# Reading a Binder Interface: Alpha-1,2-mannosidase from Bacteroidota

## The surface the binder covers

The binder covers a mostly helical face of Alpha-1,2-mannosidase from Bacteroidota, rich in tyrosines and edged with charged side chains. Every structure and every binding outcome below comes from computation, not from the bench, so whether any of these designs really binds is unknown.

Target sequence: MDNRGAIYGYTMVYRETKDPKYLDFAQKVTQVYLDRLPEDLIPYWDFDAPDIPNTTRDASAAAVVASALLELSTLTKDENLAKEYRNKGEGMLVELSKNYQSKDVNTACLLHSTGHAPAGSEIDYSIVYADYYYVEALLRLKKLNEGIPVLAALHKI

Starting binder, 90 residues: GPTPRERRYGRQLARLLQKVVRRNSEFTFEIVEVEPVEELGRPWIQVVTVEVDGEIIPIPVGPVPIETDEQAYLLLLAIRRYLERLRRQQ

A model of the two together, with the target as the first chain:
Amino acid sequence: MDNRGAIYGYTMVYRETKDPKYLDFAQKVTQVYLDRLPEDLIPYWDFDAPDIPNTTRDASAAAVVASALLELSTLTKDENLAKEYRNKGEGMLVELSKNYQSKDVNTACLLHSTGHAPAGSEIDYSIVYADYYYVEALLRLKKLNEGIPVLAALHKI
Amino acid sequence: GPTPRERRYGRQLARLLQKVVRRNSEFTFEIVEVEPVEELGRPWIQVVTVEVDGEIIPIPVGPVPIETDEQAYLLLLAIRRYLERLRRQQ
Repeated sequence: MDNRGAIYGYTMVYRETKDPKYLDFAQKVTQVYLDRLPEDLIPYWDFDAPDIPNTTRDASAAAVVASALLELSTLTKDENLAKEYRNKGEGMLVELSKNYQSKDVNTACLLHSTGHAPAGSEIDYSIVYADYYYVEALLRLKKLNEGIPVLAALHKI
Repeated sequence: GPTPRERRYGRQLARLLQKVVRRNSEFTFEIVEVEPVEELGRPWIQVVTVEVDGEIIPIPVGPVPIETDEQAYLLLLAIRRYLERLRRQQ
């Protein structure tokens, strides 16, 4: 659960500090996460849920991790890890686009996003949160395919 | 409650979103404010309040580390989609 956002967080902190311990943390947390993924790369809301495979998926986690891995693939010093992170990040986006995207006329809407709100919480940010990271990951993939750094501005804003 | 640093981040995000809205006529809503809200069970979330057609709408967007104009633009796309969903439910 927390390790899903931690991949993104450690990648960001490593990018900003260049402290190798955060790269090490990002890589280790990533491996734990990837080892627990189902075959289609979209995690269940709880990796240990007793009703797998008949339980809720966490598409927002997949979007966050895909975005993180596309950046981490450019930062890791191990070429095999870089290839794996890029391939897994792309695979997550392919699956999200095929099976977890709204069929409305709206832009990239993810279905099956699960808010991580405790019982009684009034605030569910999961819809905007999932859409943000999904679009961010798509843009990062586009930049990688064009040979552009993931944080470089692609167009005038 | 939210710390002064978290509130300062909210104000900085509001200014960035407002800047990008002004530059992009496709966004038909205005950014009123951005404030962090503390929830039991964490993490911290940001709430972006917009004005559209005279209505004030608070939109929870979550813990998004927005630093660039491009990232702000992507958040605005997600916000526009959220507003479109709300209109259909009316």

On the target, Y125, Y129, Y132 and Y133 form an aromatic band beside V128 and L139. Around it lie the acids E16, D131 and E136 and the bases R15 and K143. The binder meets this face with helix 2, the loop before it (V61 to E67) and the edges of its strands. In the starting design, L74 and L75 of helix 2 pack on the target's Y132, while the binder's E70 forms a salt bridge with the target's K143.

Each trial applies its substitutions to the incumbent, the best design so far. A variant predicted to bind better becomes the new incumbent; otherwise the incumbent stays.

## Strand 3, helix 1 and helix 2

Problem (trial 1): The variant is P60->L + Y73->F + E84->D. P60, in strand 3, packs on the target's I123, D124 and Y125. Y73, in helix 2, packs on I157, and E84 only grazes N106. Does this variant retain less affinity for the target than the incumbent?

Solution: Yes, it is predicted to retain far less, so the incumbent stays. The model finds no dependable placement for the variant, and no new contacts can be read. P60->L is the largest change in character, since F73 keeps its ring and D84 its charge, but the trial does not separate the three.

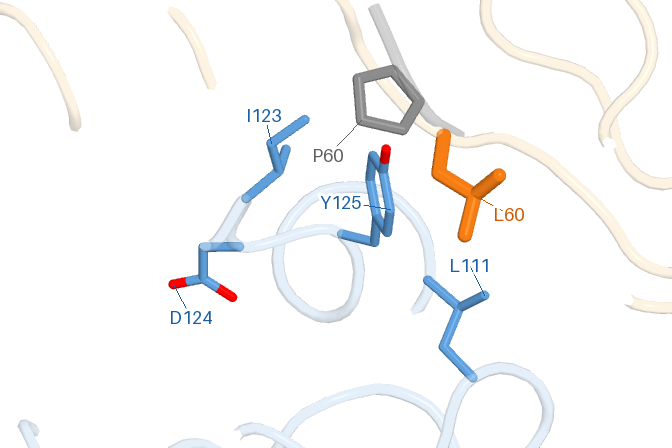
P60->L near the target's L111, I123, D124 and Y125, with the old side chain in gray, the new one in orange and the target's residues in blue. Only one of the repeated predictions is pictured each time, with dashes for its possible hydrogen bonds; the description keeps to bonds found in a majority of the models.

Problem (trial 2): The variant is R23->Y + E70->M + R81->W. R23, in helix 1, packs on I157. E70 packs on L139 and I157, pairs with K143 and reaches the backbone of L154. R81 forms a salt bridge with D131, hydrogen-bonds to S102 and the backbone of T107, and packs on T107, A108 and C109. Would you expect these substitutions to loosen the binder's hold?

Solution: Yes, the hold is predicted to be plainly looser, and the incumbent stays. Y23 finds no steady contact. M70 still packs on L139, L154 and I157, and W81 on T107, A108, D131 and V135, but both original salt bridges are gone. R85 picks up a new one with D131. Losing charge opposite K143 may cost more than the new packing repays, though the substitutions act together.

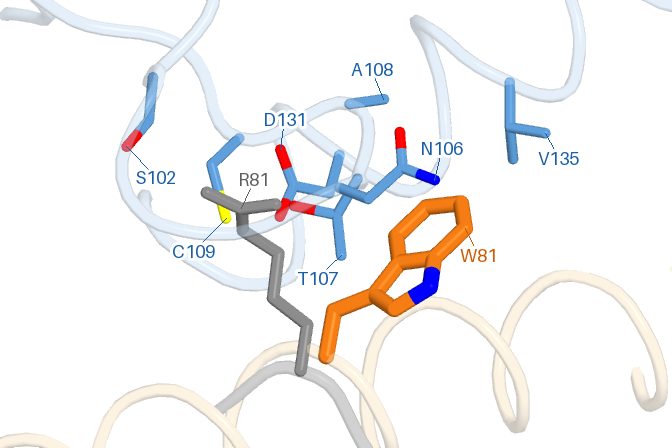
R81->W beside the target's S102, T107, A108, C109, D131 and V135.

Problem (trial 3): The variant is E67->Q + A78->V + R81->Q. E67, in the loop, pairs with the target's R15 but sits near the like-charged E16. A78 packs on V128 and D131, and R81 holds the contacts described in trial 2. Could this combination boost the binder's affinity?

Solution: Yes, it is predicted to bind plainly better, and all three substitutions carry forward. Q67 lightly touches M12, R15 and E16. V78 adds Y132 to its packing. Q81 hydrogen-bonds to T107, D131 and the backbone of A108. The polar links at 81 are exchanged more than added, so the contacts do not single out a cause.

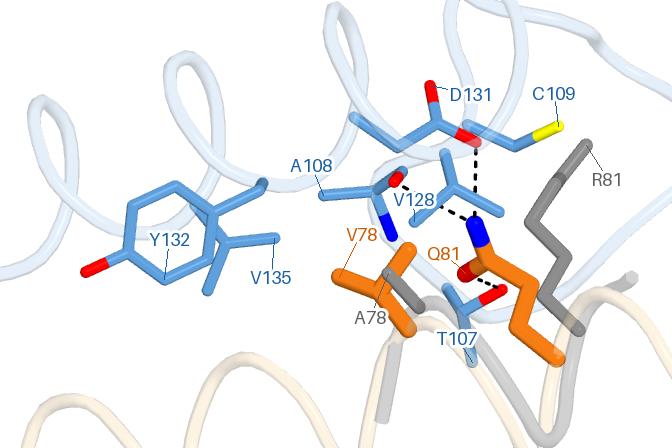
R81->Q and A78->V near the target's T107, A108, C109, V128, D131 and Y132.

## Strand 2, the loop and the middle of helix 2

Problem (trial 4): The variant is V47->R, in strand 2, where V47 has no steady contact with the target. Determine whether binding rises.

Solution: Yes, it is predicted to rise plainly, and R47 carries forward. Yet R47 touches nothing steadily either. Elsewhere, E39 and L40 now pack on the target's M1, and L40 also on G9, while I45 loses Y125, P60 loses I123 and V78 loses Y132. Any benefit from R47 is presumably indirect; the contacts do not explain it.

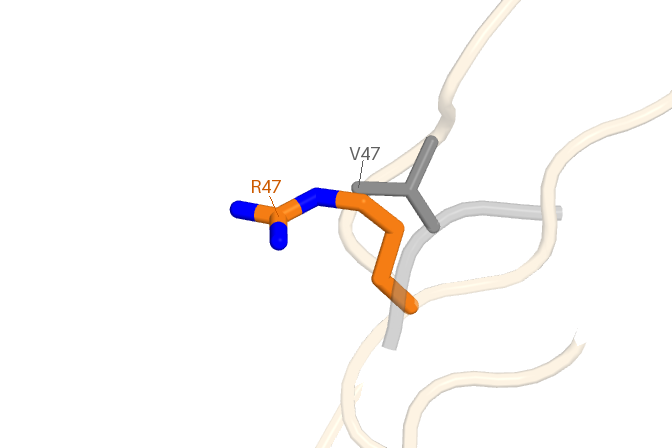
V47->R, with no target residue close enough to be drawn.

Problem (trial 5): The variant is R42->N + I59->V + V78->W. R42, in strand 2, packs on V13 and E16 and forms a salt bridge with E16. I59 grazes V128, and V78 packs on V128 and D131. Suppose all three were present. Would this become a poorer binder of the target?

Solution: Yes, a far poorer one by prediction, and the incumbent stays. No reliable pose emerges. N42 lacks the positive charge that faces E16, and W78 is much bulkier than valine; either could contribute, but the trial cannot say which.

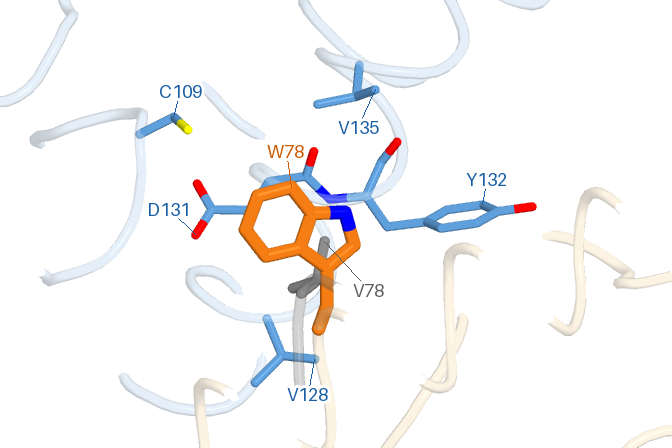
V78->W near the target's C109, V128, D131, Y132 and V135.

Problem (trial 6): The variant is Q67->E alone. Q67 hydrogen-bonds to the target's E16. Does the variant retain less affinity than the incumbent?

Solution: No, it is predicted to retain about the same, and the incumbent keeps Q67. E67 packs on M12 and forms a salt bridge with R15, but sits close to E16. Attraction to one neighbor and repulsion from the other may roughly cancel.

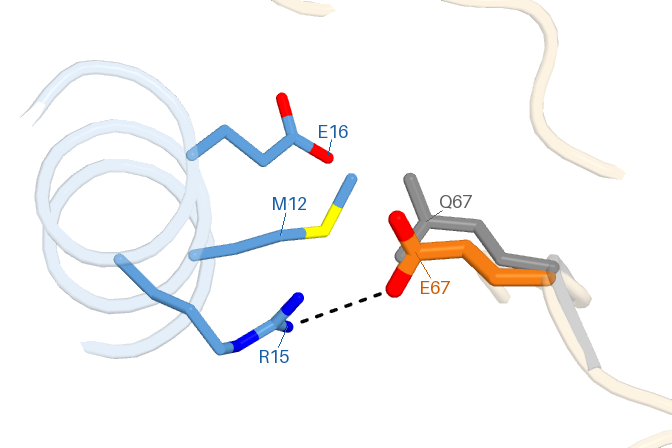
Q67->E beside the target's M12, R15 and E16.

Problem (trial 7): The variant is L75->E alone. L75, in helix 2, packs on the target's Y132. Would you expect this substitution to loosen the binder's hold?

Solution: Yes, by a large margin in the prediction, so the incumbent stays. The variant has no trustworthy pose. With only one substitution, the loss belongs to it: a charged side chain probably suits the ring of Y132 poorly where a greasy one packed before.

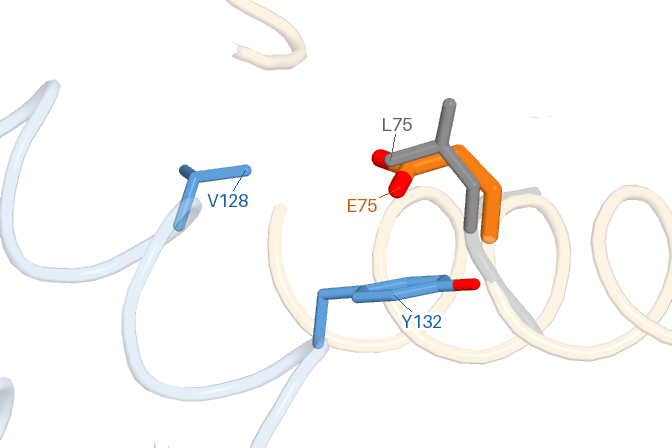
L75->E near the target's V128 and Y132.

## The loop and the start of helix 2

Problem (trial 8): The variant is I59->L + D69->S + Q71->F. I59 grazes V128 and D69 grazes I157, while Q71, in helix 2, hydrogen-bonds to the target's E136. Could these substitutions boost binding?

Solution: No, they are predicted to reduce it plainly, and the incumbent stays. L59 has no steady contact, S69 brushes L151 and F71 brushes Y132. Q67 swaps its bond to E16 for bonds to Y8 and E136, E70 gains one to the backbone of H155, R42 loses its packing on E16, and I66 loses Y132. F71 cannot hydrogen-bond through its side chain, which may contribute, though the three changes are not separated.

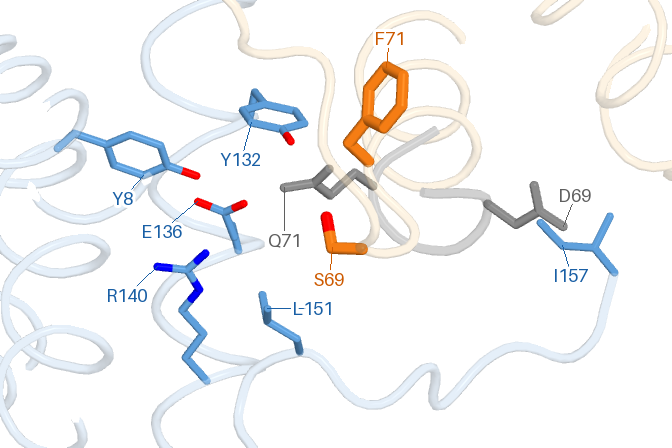
Q71->F and D69->S near the target's Y8, Y132, E136, R140, L151 and I157.

Problem (trial 9): The variant is V64->I alone. V64, in the loop, packs on the target's Y132 and Y133. Determine whether binding rises.

Solution: No, it is predicted to stay flat, and the incumbent stays. I64 packs on the same two tyrosines. R85 gains a salt bridge with D131, while P65 loses Y133. Isoleucine is only slightly larger and just as greasy, which fits a level result.

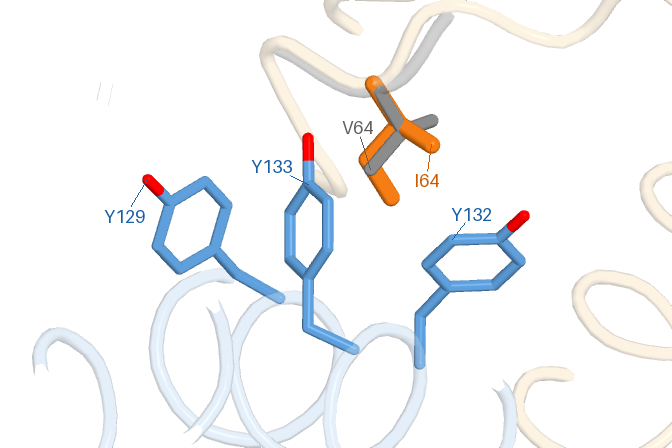
V64->I beside the target's Y129, Y132 and Y133.

Problem (trial 10): The variant is V61->E + V64->A + Q71->L. V61 packs on V128, V64 on Y132 and Y133, and Q71 hydrogen-bonds to E136. Suppose all three were present. Would the binder become poorer?

Solution: Yes, far poorer by prediction, and the incumbent stays. The model cannot settle on a pose. A charge facing V128, less bulk against the tyrosines and a lost partner for E136 are all plausible costs, but none is isolated.

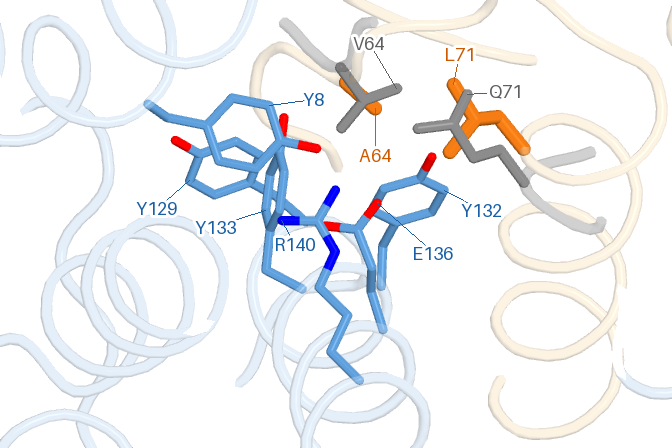
V64->A and Q71->L near the target's Y8, Y129, Y132, Y133, E136 and R140.

Problem (trial 11): The variant is D69->E + V78->A + Q81->R. D69 grazes I157, V78 packs on V128 and D131, and Q81 hydrogen-bonds to D131 and the backbone of T107. Does the variant retain less affinity than the incumbent?

Solution: No, about the same is predicted, and the incumbent stays. E69 makes no steady contact and A78 keeps only D131. R81 packs on T107 and A108 and forms a salt bridge with D131, while R88 gains one with D104. Glutamine and arginine both offer D131 a polar partner, which may be why the exchange costs little.

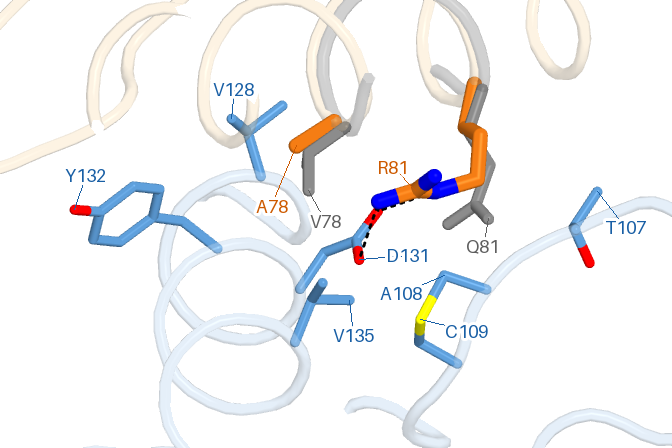
Q81->R and V78->A near the target's T107, A108, C109, V128, D131 and Y132.

Problem (trial 12): The variant is E39->M + V64->M + I66->M. E39, in strand 1, packs on M1; V64 packs on Y132 and Y133, and I66 on Y132. Would you expect the hold to loosen?

Solution: No, the predicted hold is essentially unchanged, and the incumbent stays. All three methionines pack on the same target residues as before, though P65 loses Y133. Methionine is greasy and flexible enough to plausibly replace valine or isoleucine against tyrosine rings.

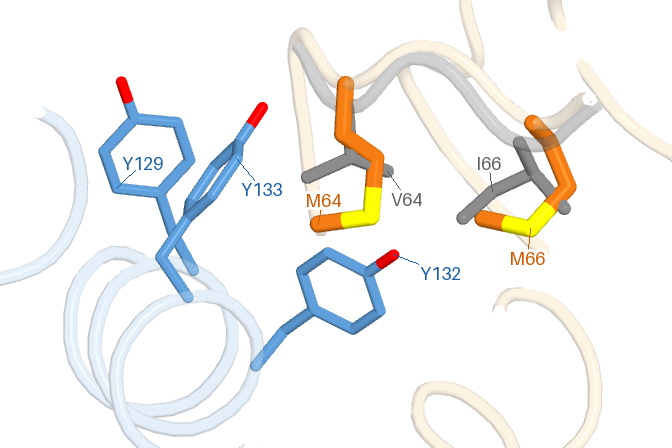
V64->M and I66->M beside the target's Y129, Y132 and Y133.

## The helix end and the strand edges

Problem (trial 13): The variant is Q89->R alone, near the end of helix 2, where Q89 has no steady contact. Could it boost the binder's affinity?

Solution: No, binding is predicted to stay level, and the incumbent stays. R89 finds no steady partner either, in keeping with a position at the margin of the interface.

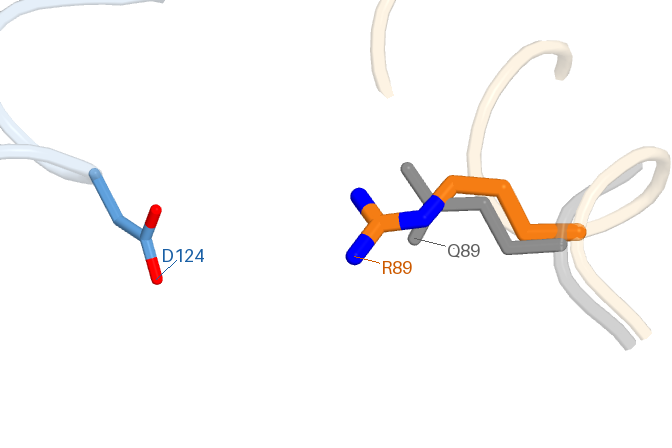
Q89->R near the target's D124.

Problem (trial 14): The variant is E39->L + P60->A + Y73->A. E39 packs on M1, P60 on Y125, and Y73 grazes I157. Determine whether binding rises.

Solution: No, it is predicted to fall a long way, and the incumbent stays. L39 now grazes I123, and A60 only skims I123, D124, S126 and V128, while A73 packs on I157. Farther off, R42 loses its packing on E16, E70 its bond to the backbone of L154, and Q71 its bond to E136. Alanine's smaller side chain may support Y125 less well than P60, but the blame is shared.

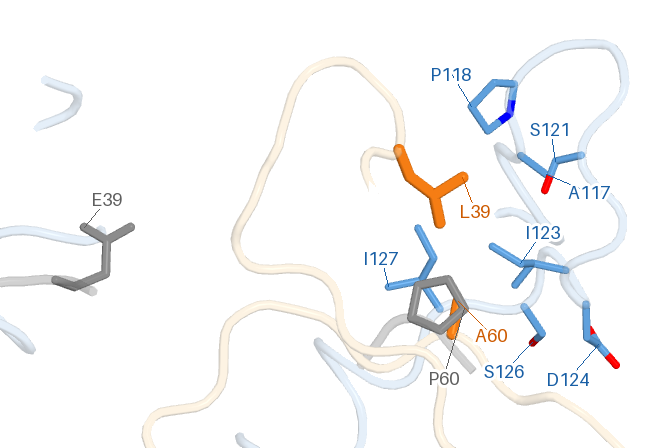
P60->A and E39->L near the target's A117, P118, S121, I123, D124 and S126.

Problem (trial 15): The variant is I59->A + V61->W + E70->Y. I59 grazes V128, and V61 packs on it. E70 packs on L139, pairs with K143 and bonds to the backbone of L154. Suppose all three were present. Would the binder become poorer?

Solution: Yes, far poorer by prediction, and the incumbent stays. The whole pose shifts. A59 touches nothing steadily, and W61 still packs on V128. Y70 hydrogen-bonds to K143 and packs on A153 and I157. R23, V78 and Q81 gain packing, while E39 and L40 lose M1 and L40 also loses G9. Tyrosine lacks the negative charge that pairs with K143, a possible part of the loss.

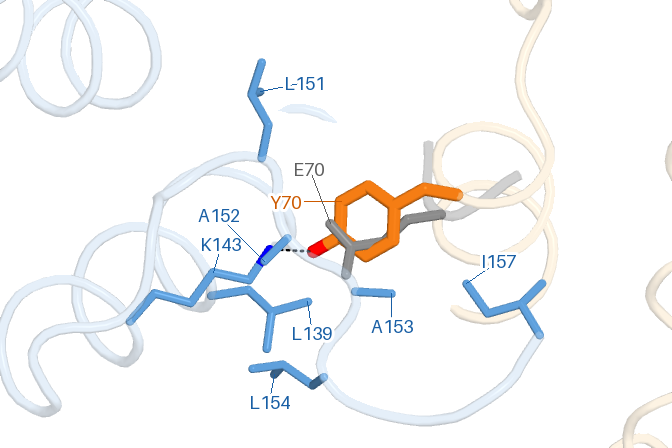
E70->Y near the target's L139, K143, A153, L154 and I157.

Problem (trial 16): The variant is R42->K + E70->V + Y82->F. R42 pairs with E16 and packs on V13, E70 holds the contacts described in trial 15, and Y82 packs on V128. Does the variant retain less affinity than the incumbent?

Solution: Yes, plainly less is predicted, and the incumbent stays. K42 finds no steady contact, V70 packs on A153 and L154, and F82 still packs on V128. P43, P65 and Q71 gain contacts with M12, Y132 and Y132 in turn, but E39 and L40 lose M1, and L40 loses G9. The salt bridges to E16 and K143 both disappear, which probably matters, though their shares are unknown.

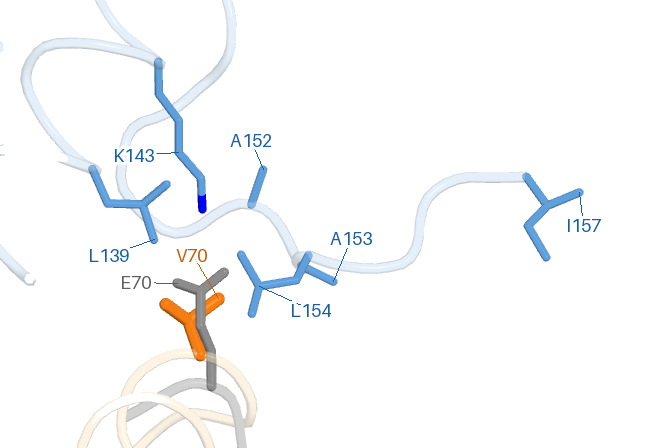
E70->V near the target's L139, K143, A153, L154 and I157.

Problem (trial 17): The variant is L40->K + R85->L + R88->Y. L40 packs on M1, G9, Y10 and V13, R85 packs on C109, and R88 grazes V105. Would you expect these substitutions to loosen the hold?

Solution: Yes, the hold is predicted to be plainly looser, and the incumbent stays. K40 keeps G9, Y10 and V13 but loses M1. L85 packs on N106, T107 and A108, Y88 packs on N106, and W44 gains Y8, while Q81 loses its bond to D131. A charged lysine may suit the greasy M1 and V13 less well than leucine, but the trial does not isolate it.

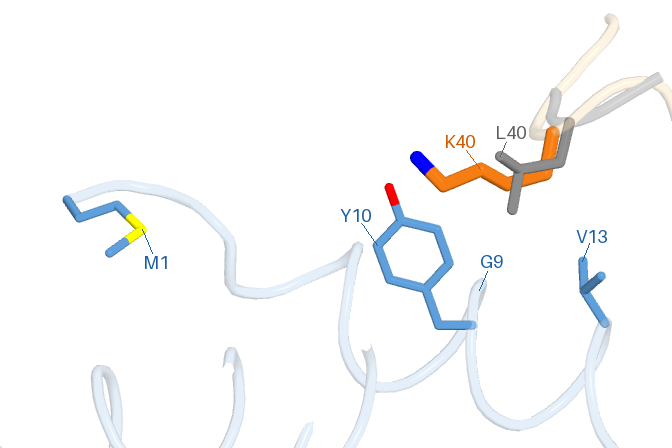
L40->K beside the target's M1, G9, Y10 and V13.

## The complex as a whole

The final incumbent is the design from trial 4. It carries E67->Q + A78->V + R81->Q + V47->R and is predicted to bind far better than the starting design.

Final binder: GPTPRERRYGRQLARLLQKVVRRNSEFTFEIVEVEPVEELGRPWIQRVTVEVDGEIIPIPVGPVPIQTDEQAYLLLLVIRQYLERLRRQQ

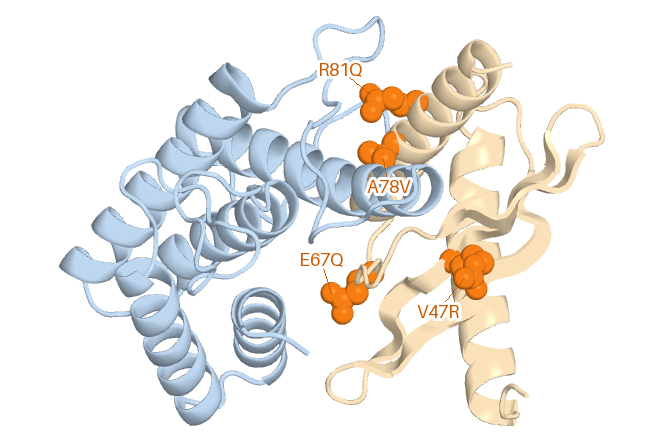
The whole final complex, with the target in pale blue, the binder in pale orange and the side chains that differ from the start as orange spheres.

## What this target wants from a binder

The predictions favor a greasy face on the binder against the target's tyrosines. L75 is the clearest case, because glutamate there fails on its own. Position 64 accepts valine, isoleucine or, in company, methionine; alanine appears only in a losing combination. Position 66 also tolerates methionine in company.

Around that core, the predictions favor charges that match the target's. An acid at position 70 suits K143, and methionine, tyrosine and valine there all appear in losing variants. Arginine at 42 suits E16, while asparagine and lysine both appear in losses. Q71, the partner of E136, fares no better as phenylalanine or leucine. Every one of these losses involves other substitutions too, so they are strong hints, not proof.

P60 and L40 also look worth keeping, with the same caution. Position 81 seems to want a polar side chain that can reach D131, either glutamine or arginine, and position 67 accepts glutamine or glutamate. Position 78 takes valine or alanine, while tryptophan there appears only in a failed combination.

Arginine at 47 is predicted to help without touching the target, a reminder that contacts do not explain everything. The main things to avoid are a charge against Y132 and the loss of the charged partners for E16 and K143.